Designing a minibinder against a lipocalin-family protein

The target is a lipocalin/cytosolic fatty-acid binding domain-containing protein from Pteriomorphia, possibly just one domain of it. Nothing here is measured in the laboratory: structures and binding effects alike are computational predictions.

Target sequence: MALEEIKEKFVGVWKLDRSENFQEFLQEVGVGLPLRKMASLAKPEMTISIENDNKIKIVMKTGFFTQEDCFHLNEEFLKEMQGTLMKAIASYEDGMIKMTNTPVDPNSKVKQQVIHRERVGDEIILTLHTGNVVCKRYMKKIG

Starting design, 65 residues: MSKELSRKNKEILELMEEMFRKETMPLKELHYSAKVFVKGVRGASKPLRDRAQRLLDRIEEKLAQ

Predicted starting complex, target first:
Amino acid sequence: MALEEIKEKFVGVWKLDRSENFQEFLQEVGVGLPLRKMASLAKPEMTISIENDNKIKIVMKTGFFTQEDCFHLNEEFLKEMQGTLMKAIASYEDGMIKMTNTPVDPNSKVKQQVIHRERVGDEIILTLHTGNVVCKRYMKKIG
Amino acid sequence: MSKELSRKNKEILELMEEMFRKETMPLKELHYSAKVFVKGVRGASKPLRDRAQRLLDRIEEKLAQ
Repeated sequence: MALEEIKEKFVGVWKLDRSENFQEFLQEVGVGLPLRKMASLAKPEMTISIENDNKIKIVMKTGFFTQEDCFHLNEEFLKEMQGTLMKAIASYEDGMIKMTNTPVDPNSKVKQQVIHRERVGDEIILTLHTGNVVCKRYMKKIG
Repeated sequence: MSKELSRKNKEILELMEEMFRKETMPLKELHYSAKVFVKGVRGASKPLRDRAQRLLDRIEEKLAQ
């Protein structure tokens, strides 16, 4: 079952080890220069947990930002990302947690983002996609 | 705070100060960036924290006009 696999493979505390194309991804999404520079200083920790009501909780914490997503699979939820209201939906497919974030305002300058989280060996690999830009972030378990 | 992290934070603050002075970014967008920065440097030296707060205050004053 999906939640049992997520508990086994994804639940825990993870720390950024390395990234590929992250600055390019942020620029393509529409993140402004001061915020992109702040993100380059970040060493995010990602906490994945399953809550009492079977919601999945993903917290991405940096020195500058905390983003907390709490959701049921296949149910749309709202979140605010850096001042922009987004609608999001996540599924568990192909051994991955797959999430799509779309601005509620169709005229928003912020683009749709697709995020896949996959357990590969001792790492979770985040594949972030927007437009023609693909970014990878490699997270190692620390707890 | 490491010397390198302190230097990079100062560079970001100087960038925002220049953008404020030259009006190269919409003020509301710069305001958001400045608020995030002030929160992020709460562990930095007092001179840096004070300078960051002064920039945020000036932005908010201009927004109130």

The binder rests two helices on a largely hydrophobic patch. On its first helix, L5, K8, I12, L15, M16 and M19 follow the target helix that carries L33, P34, K37, M38 and L41. On its second, Y32, S33, V36 and F37 together cover target P34, L35, M38 and the loop residues F64, F65 and Q82, while binder E29 forms a salt bridge with target K109. Each round mutates the parent sequence, meaning the best binder so far.

Round 1. Does L15H + E29R make this binder stickier to the target?

Result: No, it is predicted to be far less sticky, and the parent stays. The variant cannot be placed reliably. Histidine replaces a leucine lying against target L33 and K37, and arginine puts a like charge opposite target K109, so either could be responsible.

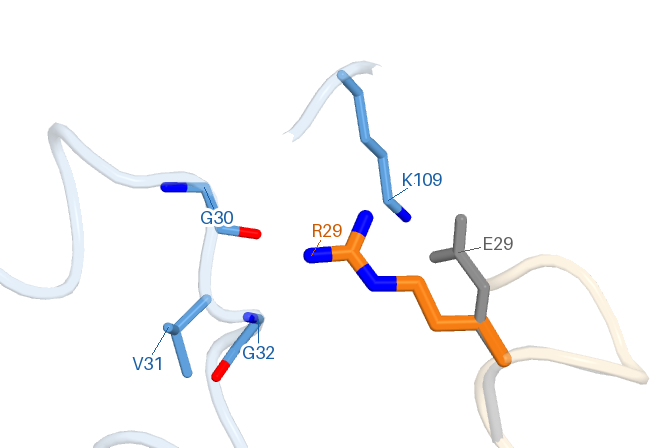
E29R, overlaid on the parent's pose near target G32 and K109, with the old side chain gray, the new one orange and target residues blue. In every panel, a dashed line is a polar contact in that particular model; some don't hold up in repeat predictions, and the text doesn't count them.

Round 2. Does N9L + G40S weaken binding?

Result: No, it strengthens predicted binding, and both mutations carry forward. Binder N9 and G40 only graze the target, whereas L9 and S40 both rest against target F64. Binder I12 also gains target P34. Leucine plausibly suits an aromatic neighbor better than polar asparagine does, though this round cannot divide the credit.

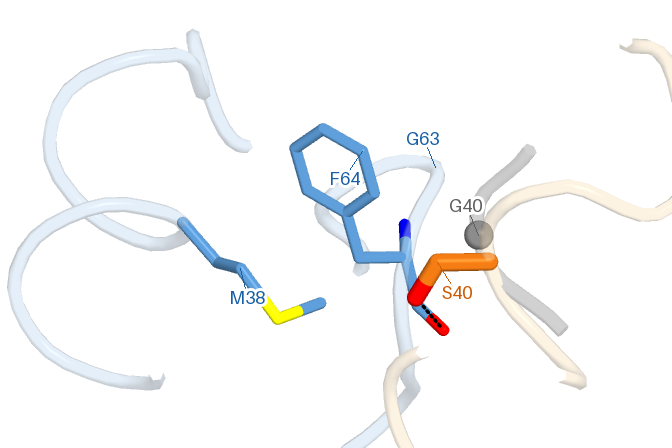
G40S beside target M38, G63 and F64.

Round 3. Is L15Y + F37I beneficial, detrimental or neutral?

Result: Detrimental in the prediction, so it is dropped. Y15 keeps the leucine's contacts with target L33 and P34 but loses K37, and binder M19 leaves target P34. I37 meets target M38 as phenylalanine does. Tyrosine's bulk may unsettle the first helix.

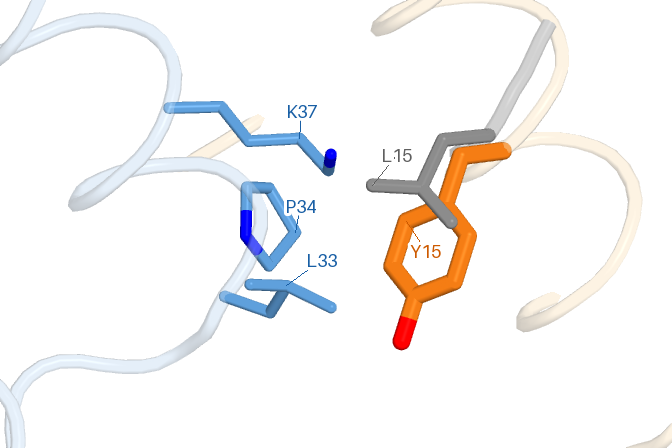
L15Y with target L33, P34 and K37.

Round 4. Does I12E + S33E make the binder stickier?

Result: No, it is modelled as much less sticky, with no dependable binding position, and is discarded. In the parent, I12 sits among target P34, K37 and M38, and S33 touches target L35. Burying a charge at position 12 is a plausible cost, but the mutations are not separated here.

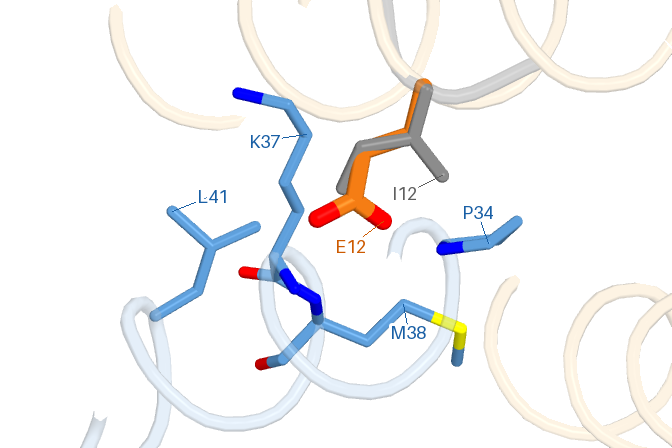
I12E, overlaid on the parent's pose among target P34, K37, M38 and L41.

Round 5. Does L5Y + L9I weaken binding?

Result: No, predicted binding looks unaffected, and the parent is retained. Tyrosine takes over the leucine's contact with target L41. Position 9 switches from target F64 to L41, and binder I12 loses target P34. The two hydrophobic arrangements seem to serve about equally well.

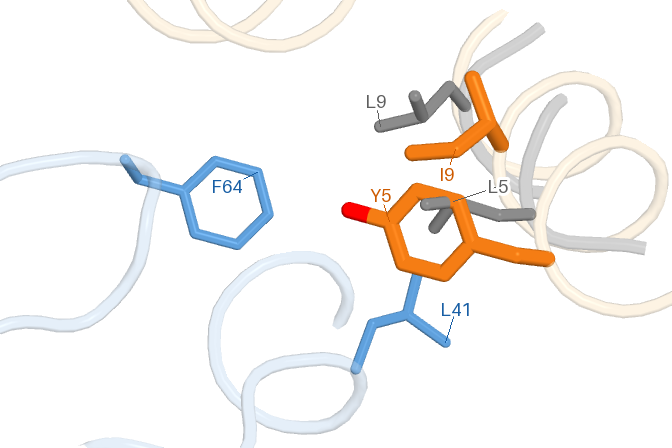
L9I and L5Y near target L41 and F64.

Round 6. Which label fits L15W + F37V: beneficial, detrimental or neutral?

Result: Strongly detrimental to computed binding, so neither is kept. No trustworthy complex emerges. Tryptophan may be too large for the leucine's place against target L33, P34 and K37, while valine may cover target M38 less well than phenylalanine.

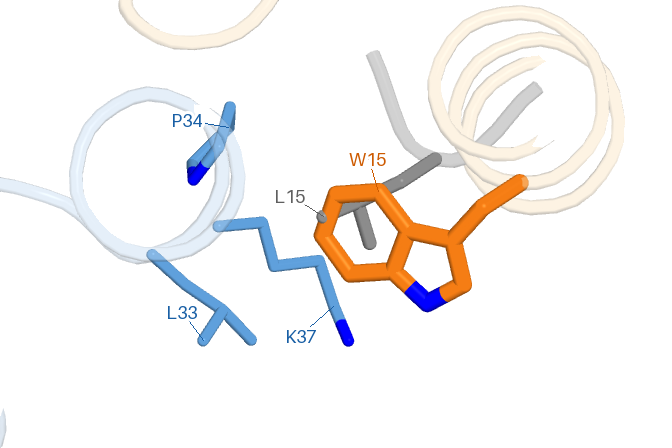
L15W beside target L33, P34 and K37.

Round 7. Is the binder stickier with M16F + M19I?

Result: No, it is predicted to be far less sticky, and the parent stands. Both new residues touch target P34, as the methionines do, and F16 adds target M38. Binder E29 regains its salt bridge with target K109, while binder I12 loses target P34. These contacts do not explain so large a drop.

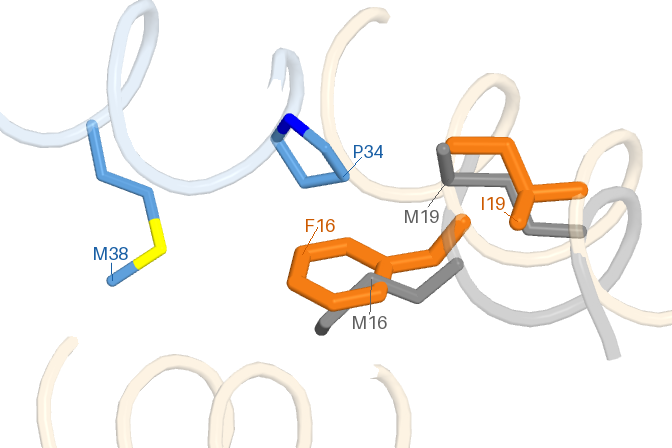
M16F and M19I with target P34 and M38.

Round 8. Does K8V + Y32Q weaken binding?

Result: Yes, predicted binding falls sharply, and the pair is dropped. The variant's placement is uncertain. In the parent, K8 lies against target L41, and Y32 covers target L35, Q82 and G83, hydrogen bonding to the G83 backbone. Losing the lysine's reach or the aromatic ring could each matter.

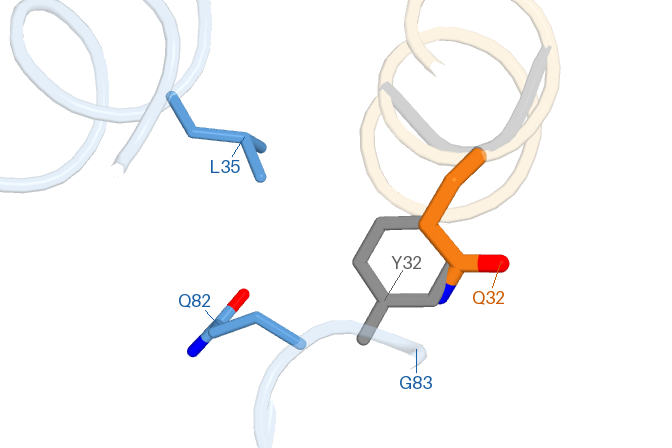
Y32Q, overlaid on the parent's pose near target L35, Q82 and G83.

Round 9. Is L15S + E29P beneficial, detrimental or neutral?

Result: Detrimental as modelled, leaving the parent unchanged. Where leucine spans target L33, P34 and K37, serine merely brushes K37. Position 29 gives up its faint contact with target G30 and G32. Lost hydrophobic packing is a likely cause, though proline could also disturb the second helix.

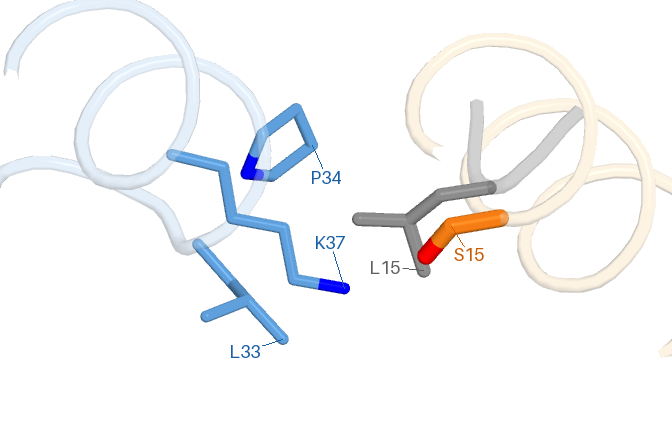
L15S next to target L33, P34 and K37.

Round 10. Does L15E + Y32Q make the binder stickier?

Result: No, it is expected to be less sticky and is set aside. E15 forms a salt bridge with target K37 but abandons L33 and P34. Q32 hydrogen bonds to the backbone of target Q82, replacing the tyrosine's packing and its bond to target G83. The new polar contacts apparently do not repay the lost hydrophobic ones.

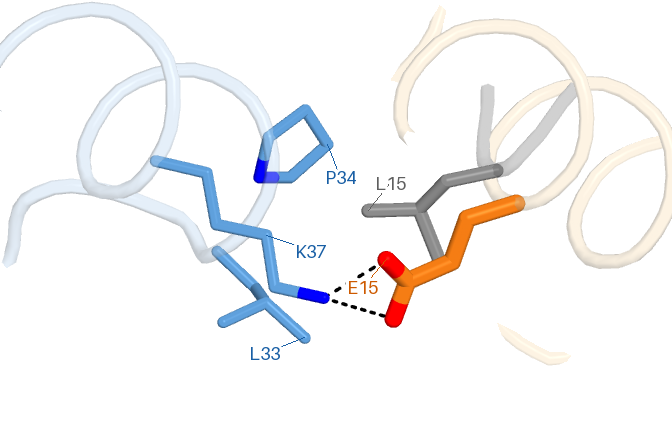
L15E with target L33, P34 and K37.

Round 11. Does L9F + F37D weaken binding?

Result: Yes, greatly in the prediction, and the parent stays. The variant finds no convincing placement. Aspartate brings a charge to where binder F37 meets hydrophobic target M38, which is probably costly. Replacing binder L9 with a ring might also crowd target F64.

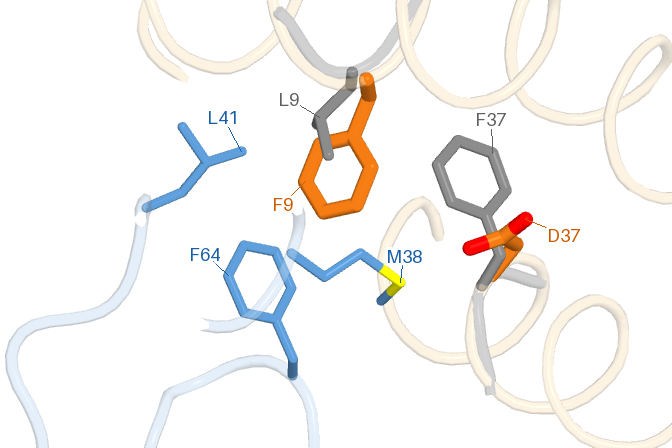
F37D and L9F, overlaid on the parent's pose near target M38, L41 and F64.

Round 12. Which describes K39R + S40G: beneficial, detrimental or neutral?

Result: Beneficial to predicted binding, and this becomes the parent sequence. K39 has no lasting target contact, while R39 grazes target G63 and F64. The restored glycine touches target F64 more lightly than serine, and binder V36 now packs there. Binder I12 trades target P34 for L41, and binder S33 loosens from target L35. Glycine may give the helix room to settle against the loop.

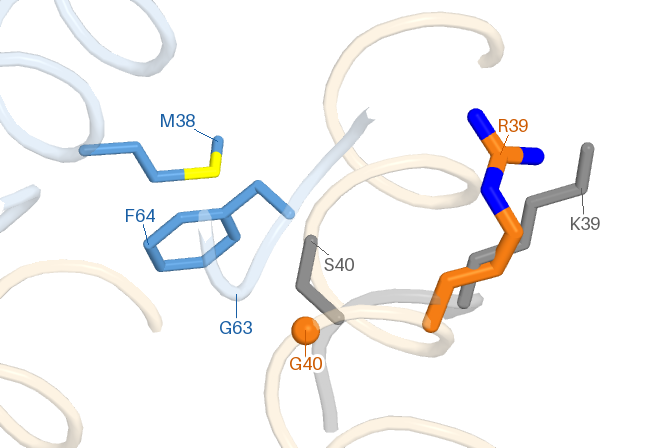
S40G and K39R beside target M38, G63 and F64.

Round 13. Does L5M + K8A make the binder stickier?

Result: No, it is computed to be about equally sticky, so the parent remains. Methionine and alanine both touch target L41, just as leucine and lysine do. This end of the helix seems tolerant, and the charge at position 8 looks dispensable.

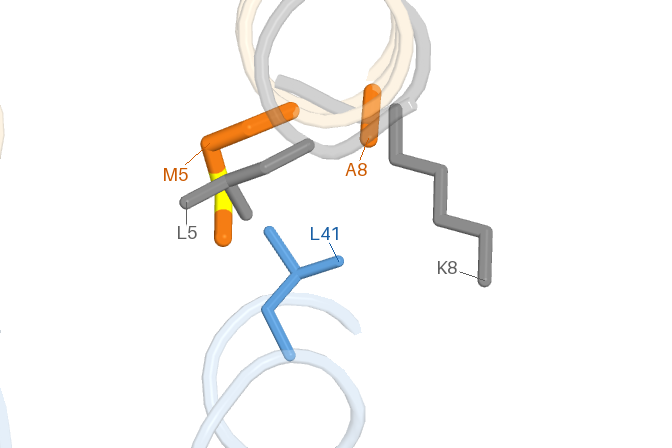
K8A and L5M near target L41.

Round 14. Does Y32F + F37L weaken binding?

Result: No, modelled binding is about the same, and the pair is not adopted. F32 keeps target L35 and Q82 and adds G83, while L37 keeps target M38. Binder V36 also reaches target M38, and binder I12 shifts from target L41 to P34. Neither the hydroxyl at 32 nor the ring at 37 appears essential.

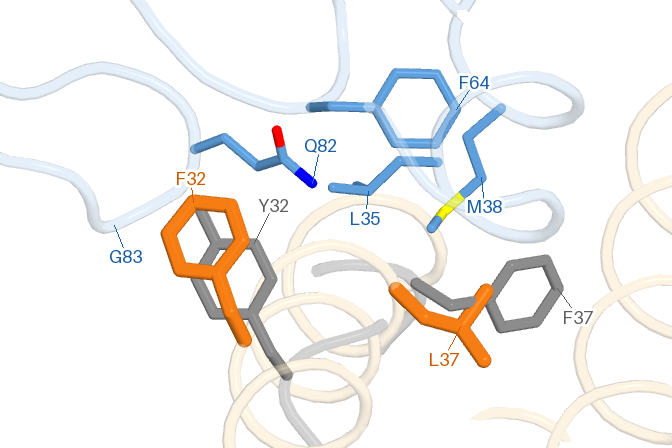
Y32F and F37L with target L35, M38, Q82 and G83.

Round 15. Is S33E + R39Q beneficial, detrimental or neutral?

Result: Beneficial in the prediction, and both join the parent sequence. Serine only skims the target, but E33 lies against target G32 and L35 and hydrogen bonds to their backbone. A target helix begins here, and exposed amides at helix starts typically welcome a carboxylate. Q39, like arginine, just brushes the target's F64 loop. Binder L9, I12 and V36 gain target M38, P34 and F65 respectively, while binder I12, M25 and Y32 lose target L41, P34 and Q82. In hindsight, I12E is the likelier cause of the drop in round 4.

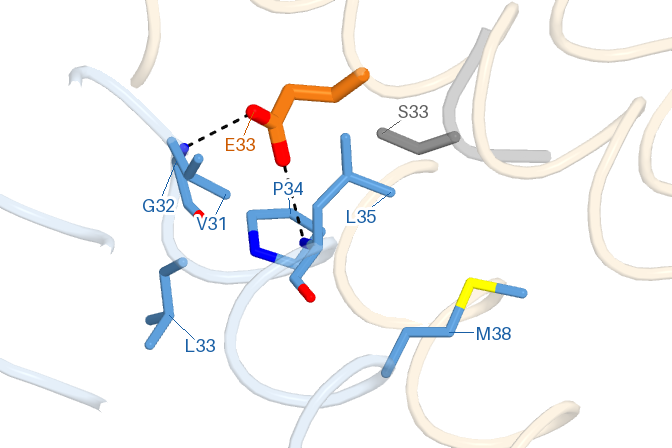
S33E among target G32, L33, P34 and L35.

Round 16. Is the binder stickier with E29N + E33A?

Result: No, it is predicted to be less sticky, so both glutamates stay. Alanine still touches target L35 but cannot make the side-chain hydrogen bonds, and N29 loses a faint contact with target K109. The recent gains at binder L9, I12 and V36 also vanish. This supports E33 as an anchor without isolating it.

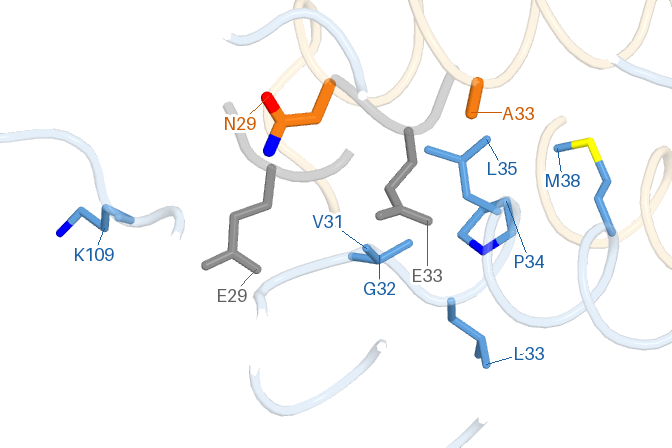
E33A and E29N near target G32, L35 and K109.

Round 17. Does M16F + F37E weaken binding?

Result: Yes, computed binding is far weaker, with no reliable placement, and the pair is rejected. As in round 11, an acid replaces the ring facing target M38. As in round 7, phenylalanine replaces the flexible methionine on target P34. Either could account for the loss.

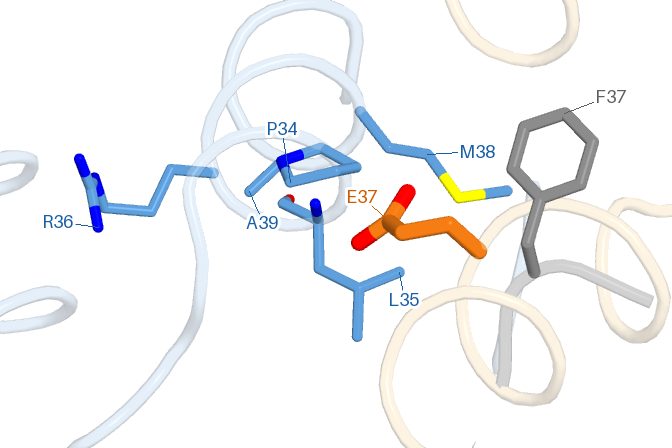
F37E, overlaid on the parent's pose near target P34, L35 and M38.

Round 18. Which label fits L5Y + L9V: beneficial, detrimental or neutral?

Result: Strongly detrimental to predicted binding, and the parent holds. Y5 keeps target L41 and adds F64, and binder Y32 regains target Q82. However, L9 bridges target M38, L41 and F64, whereas valine scarcely reaches L41. Since L5Y is tolerated alongside isoleucine on an earlier parent, the shorter residue at position 9 is the likelier cause.

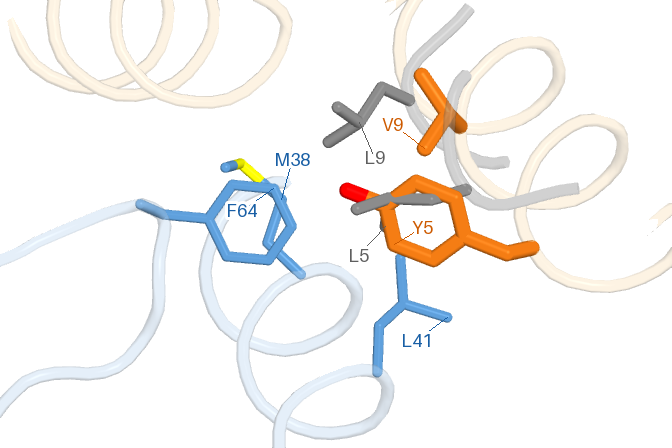
L9V and L5Y with target M38, L41 and F64.

The best design overall comes from round 15 and differs from the start by N9L + S33E + K39Q. It is predicted to bind far better than the starting design, with a confidently modelled interface.

Final sequence: MSKELSRKLKEILELMEEMFRKETMPLKELHYEAKVFVQGVRGASKPLRDRAQRLLDRIEEKLAQ

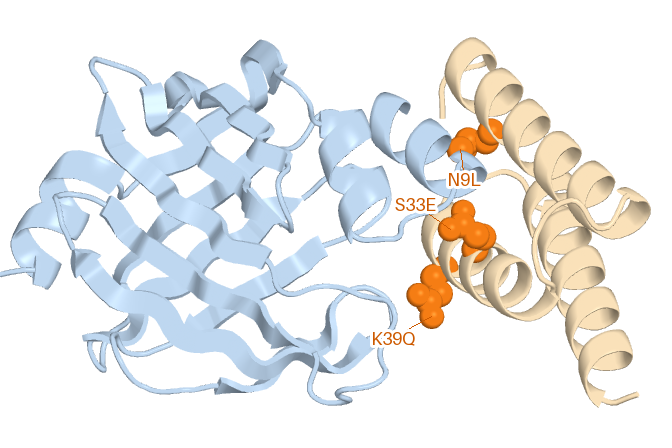
The whole final complex, with the target pale blue, the binder pale orange and side chains that differ from the start as orange spheres.

Against this target, the predictions favor well-fitted hydrophobic packing with a polar anchor. On the binder's first helix, they favor leucine at 9 to span target M38, L41 and F64, with isoleucine at 12, leucine at 15 and methionines at 16 and 19 around target P34. On the second, they favor glutamate at 33 for the backbone of target G32 and L35, an aromatic at 32 and valine at 36 against target L35, and phenylalanine or leucine at 37 on target M38. Binder positions 5 and 8 accept some variation.

Because mutations come in pairs, the warnings are inferences. The predictions disfavor acids at binder positions 12 and 37, a short side chain at 9, polar or bulky replacements at 15, phenylalanine at 16 and glutamine at 32. Polar contacts seem to help most when they add to the hydrophobic packing and leave it intact.